# Nanobody interface design against a Sphingomonas TonB family protein

The starting design is a 126-residue nanobody (VHH) that meets its target, a TonB family protein from Sphingomonas, with two loops. Its CDR2 rests on the target's strands, while its CDR3 runs alongside one of them. All structures and changes in binding here are computed, not measured.

Target sequence (possibly a single domain): MNPSIPSEVRKRGISGTAYLVCRVQRNKHLRNCSVLKETPAGSGFGAAALAASPKFRIYPPEVDGKPSDLAWVIVPIEYHFQE

Starting design: QVQLVESGGGSVQAGGSLRLSCAASGNTGNIVMWGWFRQAPGKEREGVAALLSIVDQTYYADSVKGRFTVSLDNAKNTVYLQMNSLKPEDTALYYCAAQVRRGGYIPLSWSAFDYWGQGTQVTVSA

Modelled complex:
Amino acid sequence: MNPSIPSEVRKRGISGTAYLVCRVQRNKHLRNCSVLKETPAGSGFGAAALAASPKFRIYPPEVDGKPSDLAWVIVPIEYHFQE
Amino acid sequence: QVQLVESGGGSVQAGGSLRLSCAASGNTGNIVMWGWFRQAPGKEREGVAALLSIVDQTYYADSVKGRFTVSLDNAKNTVYLQMNSLKPEDTALYYCAAQVRRGGYIPLSWSAFDYWGQGTQVTVSA
Repeated sequence: MNPSIPSEVRKRGISGTAYLVCRVQRNKHLRNCSVLKETPAGSGFGAAALAASPKFRIYPPEVDGKPSDLAWVIVPIEYHFQE
Repeated sequence: QVQLVESGGGSVQAGGSLRLSCAASGNTGNIVMWGWFRQAPGKEREGVAALLSIVDQTYYADSVKGRFTVSLDNAKNTVYLQMNSLKPEDTALYYCAAQVRRGGYIPLSWSAFDYWGQGTQVTVSA
């Protein structure tokens, strides 16, 4: 089973992008993620990206000139149909 | 490389309006966030408004919420700042800034802007 891609999207062969907004922790894990946008709208890429987000690792950006594990980032997740 | 040119600054009485423009040229397809900043004499530069163009989201400093509106004309690669109900405290040099995408994520920080214009002066008299 591949839970990172919605089953209907796999069946229809659709490519697209999900945009998450998350807080980045010092250990590079994400928390407080939510879906800002998905393309195509209604594709389910947002829900798939959100479900996969515990596996993502991002180096924390600086906030006010200091490293912070509470920094917010936008994470674009691209889904490409192969075939 | 992106070049930014601001225009539309000037003098206005308190309560008046101005619209700033910022035209971008160069490799503009990679711009993911537009920002407006200002710096008053003797003060640090501060973020005023930002537009995250990829997801059509806007952010404002508390001091300008409800008075200022940022918008983007993608066809012209031009961002605008509509400034209404201007106060003498809004007097400052206003800068346009752009963040380009260089990685797999987009930092949401006033410190993440890569390119800057030269600024346009806004003066609000009592």

Numbering is sequential along each chain, without an antibody scheme. In CDR2, L52, I54 and V55 together cover target Y19, L36, K37 and I74. In CDR3, I106 and L108 pair backbone to backbone with target I74 and W72, while R101, Y105 and P107 touch the surrounding surface.

Each candidate makes swaps in the reference, the best design so far, which is initially the starting design.

## 1. I54->W and L108->I

Binder I54 lies against target Y19, and L108 against target W72, V73 and I74. In the model, this variant is a far weaker binder. It has no dependable pose. Tryptophan's bulk or isoleucine's branching near the backbone may be responsible.

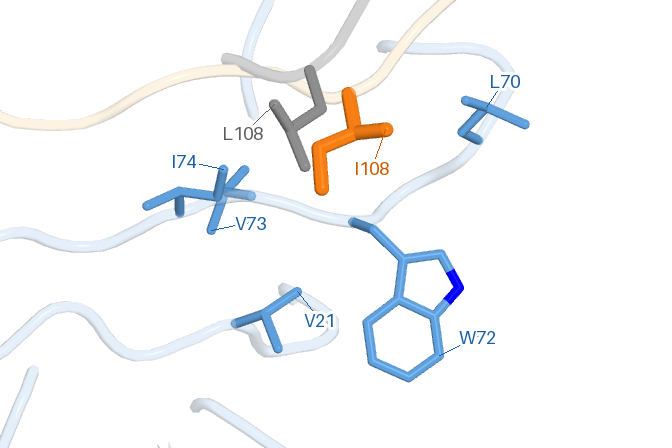
L108->I near target W72, V73 and I74, with the old side chain gray, the new one orange and target residues blue. Only one of the repeated predictions is pictured each time, with dashes for its possible hydrogen bonds; only those that persist from model to model count as bonds in the text.

## 2. L52->A and S111->G

Binder L52 rests on target I74, and S111 grazes target D64. The variant is predicted to bind more tightly and becomes the reference. A52 only brushes I74, which binder V55 now packs against, and G111 still grazes D64. Trimming position 52 may let CDR2 settle closer, though neither swap is tested alone.

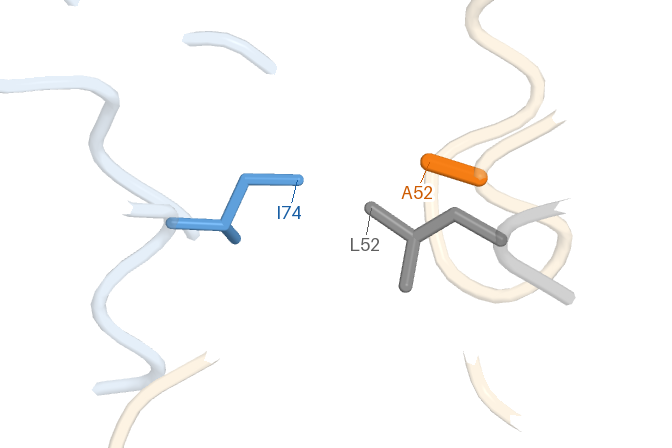
L52->A beside target I74.

## 3. I54->V and P107->L

Binder I54 touches target Y19 and hydrogen-bonds through its backbone to target K37; P107 sits on target P61. Predicted binding is about as strong, so the reference stays. Both new residues keep those contacts, although binder Y105 loses its hydrogen bond to the backbone of target Y59. These hydrophobic substitutes seem tolerated.

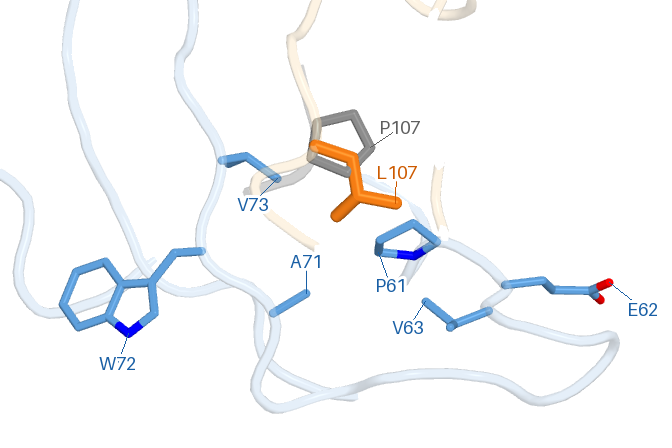
P107->L near target P61, V63 and V73.

## 4. Q57->E and Y105->D

Binder Q57 lies on target L36. Y105 covers target I58, P61, V73 and V75 and hydrogen-bonds to target Y59. The computed result is a far weaker binder, without a reliable placement. Both swaps bring carboxylates to hydrophobic surfaces, where shedding water could be costly, but their effects cannot be separated.

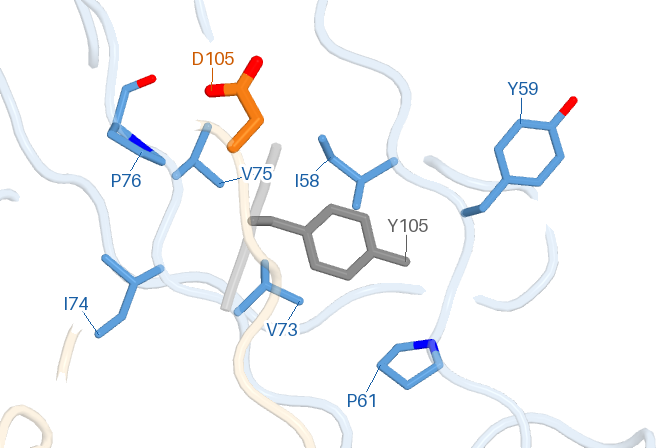
Y105->D near target I58, Y59, P61 and V73.

## 5. I54->L and G111->S

Binder I54 contacts target Y19 and K37, while G111 skims target D64. This variant is expected to bind about as tightly as the reference, which stays. The contacts are unchanged. Restoring serine at no evident cost hints that A52 mattered more in candidate 2, although L54 could mask a loss.

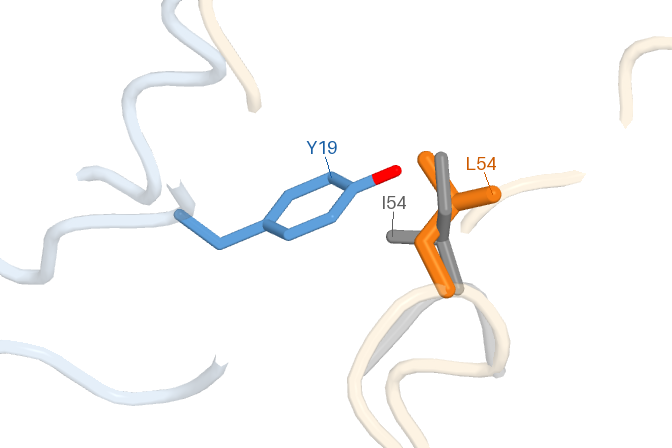
I54->L beside target Y19.

## 6. I54->M and L108->R

Binder I54 leans on target Y19, and L108 on the target strand from W72 to I74. Modelled binding is far weaker, and the pose is uncertain. Since position 54 accepts other aliphatic residues, arginine's charge on that hydrophobic strand is the likelier cause.

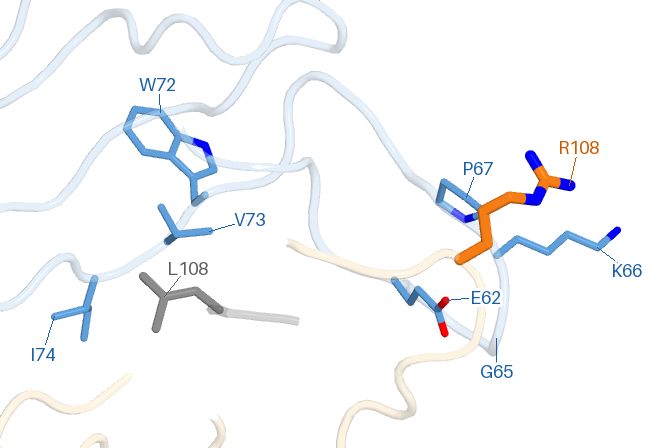
L108->R laid onto the earlier design's pose, near target W72, V73 and I74.

## 7. Y59->H and S109->R

Binder Y59 just reaches target I74, and S109 sits against target V63. The model makes this a far weaker binder. H59 has no stable contact, while R109 keeps V63 and adds a hydrogen bond to target S68. However, binder V55 leaves target I74, and binder D56 loses its salt bridge to target K37. Those CDR2 losses may outweigh the new bond.

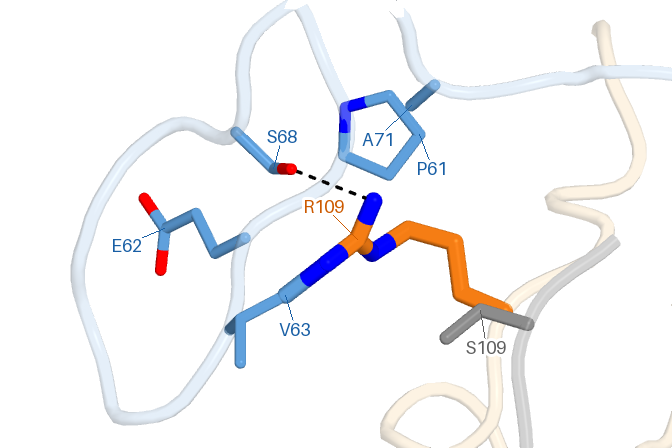
S109->R near target V63 and S68.

## 8. I54->V and P107->T

Binder I54 touches target Y19 and K37, and P107 rests on target P61. The variant is predicted to bind more tightly and becomes the reference. V54 keeps the K37 bond but loses Y19 packing in this model. T107 stays on P61, and binder G111 gains a backbone-to-backbone hydrogen bond with target D64.

Candidate 3 differs only in having leucine at 107, which points to threonine. Its compact, strand-favoring side chain may help CDR3 line up with the target.

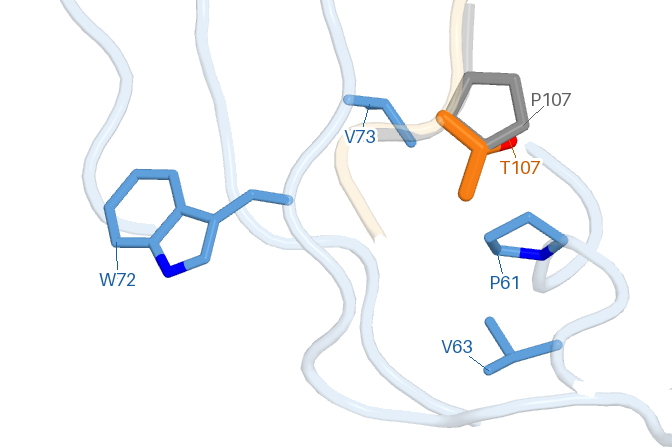
P107->T near target P61, V63 and V73.

## 9. Y105->W and G111->E

Binder Y105 spans the patch around target I58 and V73, and G111 bonds to the backbone of target D64. The variant is expected to bind less strongly. W105 touches target I58, Y59 and V73 but loses P61, V75 and the hydrogen bond. E111 holds no lasting contact, and binder S109 leaves target V63. Repulsion between E111 and D64 may contribute.

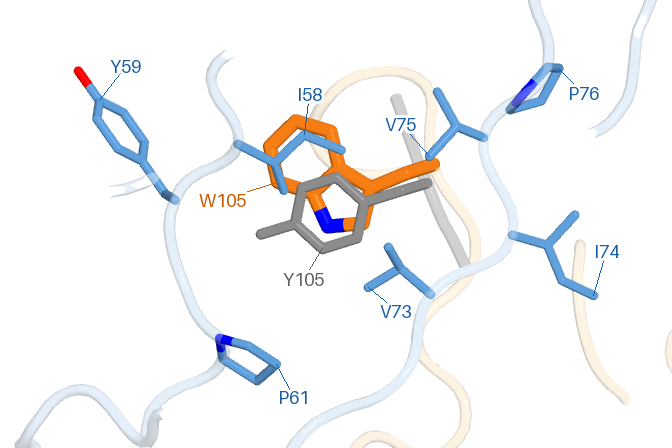
Y105->W near target I58, Y59 and V73.

## 10. Q57->R and Y105->E

Binder Q57 touches target L36, while Y105 contacts target I58, Y59, P61, V73 and V75. In the model this is a stronger binder, and it becomes the reference. R57 keeps L36, E105 retains only V73, and binder V55 stops packing on target K37.

The contacts do not explain the gain. Still, comparison with candidate 4 suggests that neither losing tyrosine nor placing an acid at 105 is necessarily harmful.

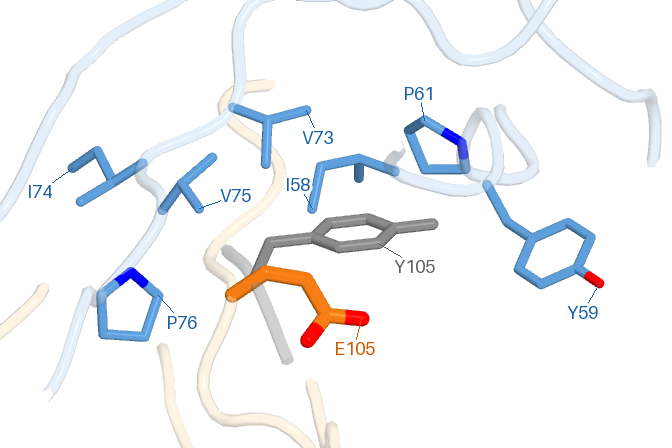
Y105->E near target I58, Y59 and V73.

## 11. V55->Y and Y59->F

Binder V55 nestles among target Y19, L36 and I74, and binder Y59 brushes I74. The variant is predicted to bind far less tightly, with no trustworthy pose. Y59->F removes only a hydroxyl, so crowding by the large ring at 55 seems the likelier cause.

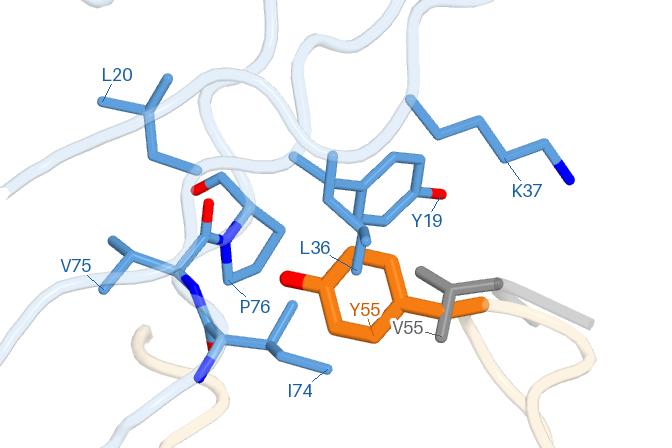
V55->Y laid onto the earlier design's pose, near target Y19, L36 and I74.

## 12. E105->D and S109->R

Binder E105 lies on target V73, and S109 on target V63. Computed binding is far less strong, and no convincing complex forms. Aspartate may be too short to pack while keeping its charge in water. Yet both new residues appeared in earlier losing candidates, so either could be responsible.

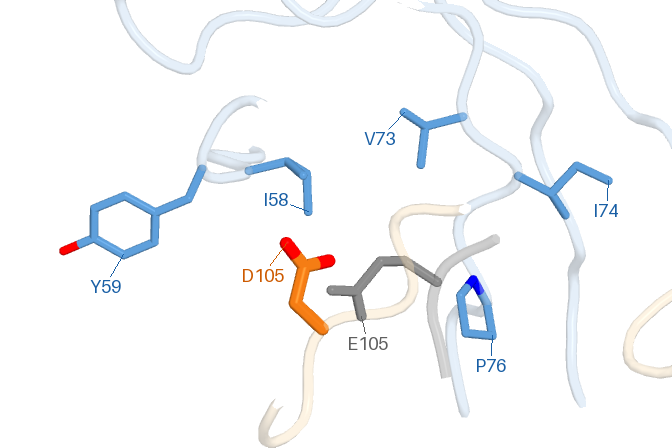
E105->D laid onto the earlier design's pose, near target V73.

## 13. V55->M and G103->F

Binder V55 fits between target Y19, L36 and I74, and G103 skims target P76. The modelled variant is a far weaker binder whose position is unresolved. Methionine may overfill valine's site, as tyrosine might have, or CDR3 may need glycine's flexibility.

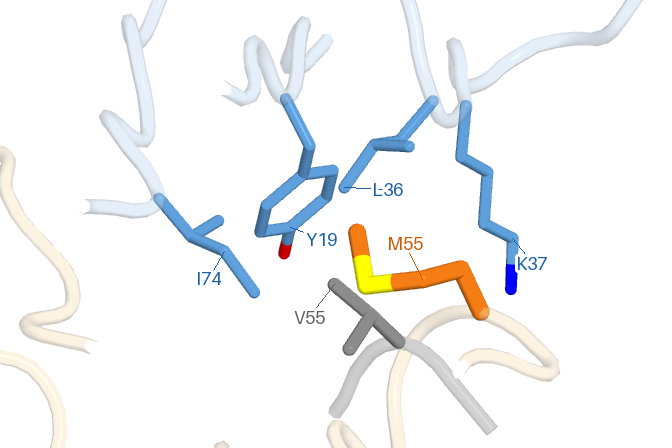
V55->M near target Y19, L36 and I74.

## 14. D56->Y and I106->W

Binder D56 forms a salt bridge with target K37, while I106 packs on target I74 and pairs with its backbone. The variant is expected to bind far less tightly and lacks a credible pose. Tyrosine cannot supply the salt bridge, and tryptophan may disrupt the strand pairing.

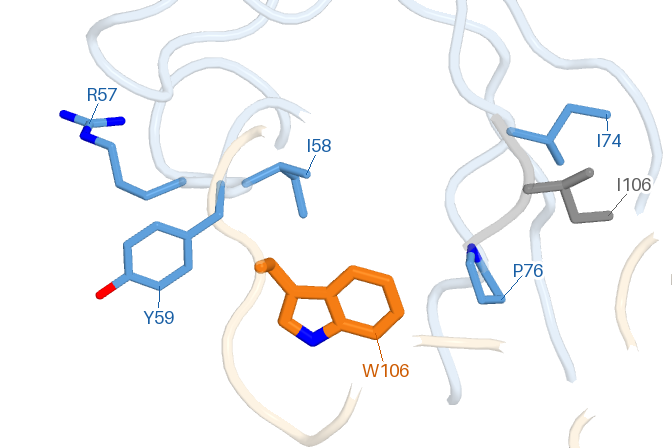
I106->W laid onto the earlier design's pose, near target I74 and P76.

## 15. T107->K and S109->R

Binder T107 and S109 rest on target P61 and V63, respectively. Predicted binding is far weaker, with no settled arrangement. Long, charged side chains may fit this close approach poorly, despite the nearby acidic target residues E62 and D64.

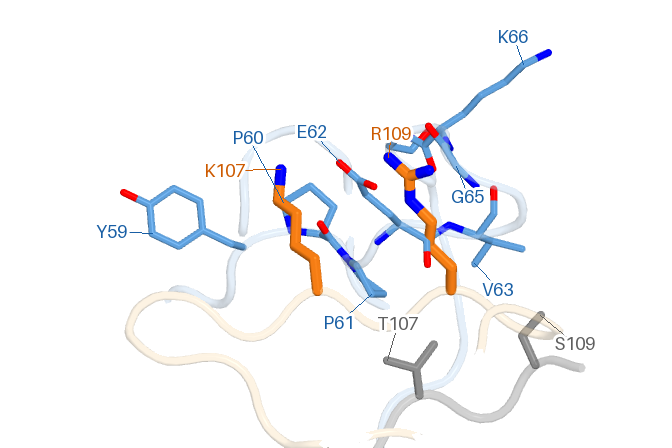
T107->K and S109->R laid onto the earlier design's pose, near target P61, E62 and V63.

## 16. G111->I and A112->K

Binder G111 pairs with the backbone of target D64, and A112 grazes target E62. The model gives a far weaker binder that cannot be placed reliably. Isoleucine may obstruct the backbone approach that glycine allows, though lysine could also contribute.

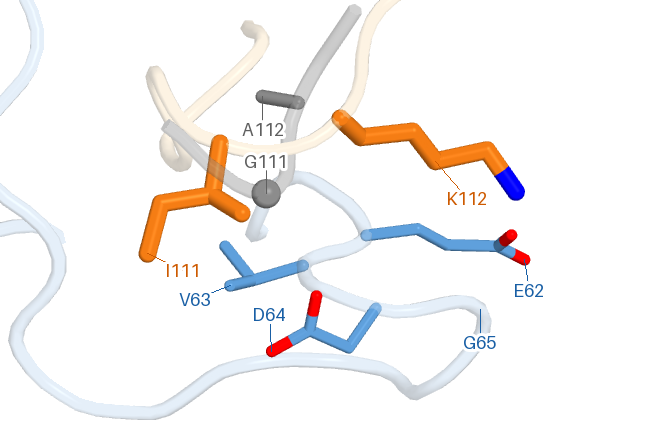
G111->I and A112->K laid onto the earlier design's pose, near target E62 and D64.

## 17. V54->T and R57->H

In the current reference, binder V54 packs on target Y19 and bonds to K37, while R57 lies along target L36. The variant is predicted to bind far less tightly. T54 keeps the K37 bond but leaves Y19, H57 only brushes L36, and binder E105 loses target V73. A more polar residue at 54 and a shorter one at 57 may cover this hydrophobic surface less well.

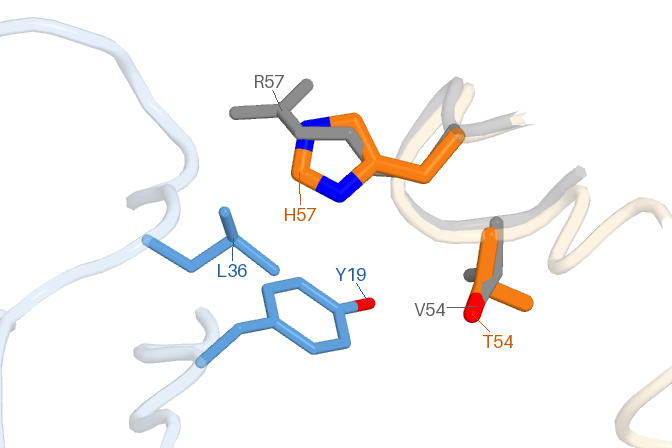
V54->T and R57->H near target Y19 and L36.

## The resulting design

Candidate 10 is the best overall, carrying L52->A, I54->V, Q57->R, Y105->E, P107->T and S111->G. It is predicted to bind far better than the starting design, with a confidently modelled interface.

Final sequence: QVQLVESGGGSVQAGGSLRLSCAASGNTGNIVMWGWFRQAPGKEREGVAALASVVDRTYYADSVKGRFTVSLDNAKNTVYLQMNSLKPEDTALYYCAAQVRRGGEITLSWGAFDYWGQGTQVTVSA

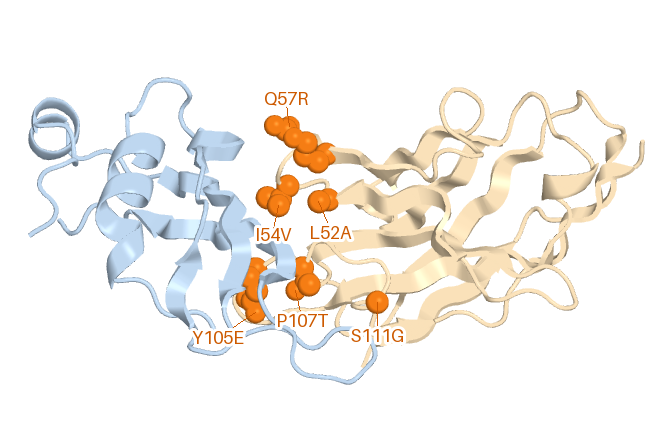
The final complex, with the target pale blue, the binder pale orange and side chains that differ from the start as orange spheres.

## What this target wants

In CDR2, the predictions favor compact hydrophobic residues at binder 54 and 55, covering target Y19, L36 and I74. They also favor an acid at 56 for target K37, a long side chain at 57 along L36, and a small residue at 52.

In CDR3, they favor I106 and L108 pairing with the target strand at I74 and W72. Small residues follow the target loop: T107 on P61, S109 on V63 and G111 against the backbone of D64. Position 105 accepts tyrosine or glutamate against target V73.

The predictions discourage enlarging binder 55, 106 or 111, replacing L108 or D56, and using aspartate at 105 or arginine at 109. Because every candidate pairs two swaps, these single-position preferences remain inferences.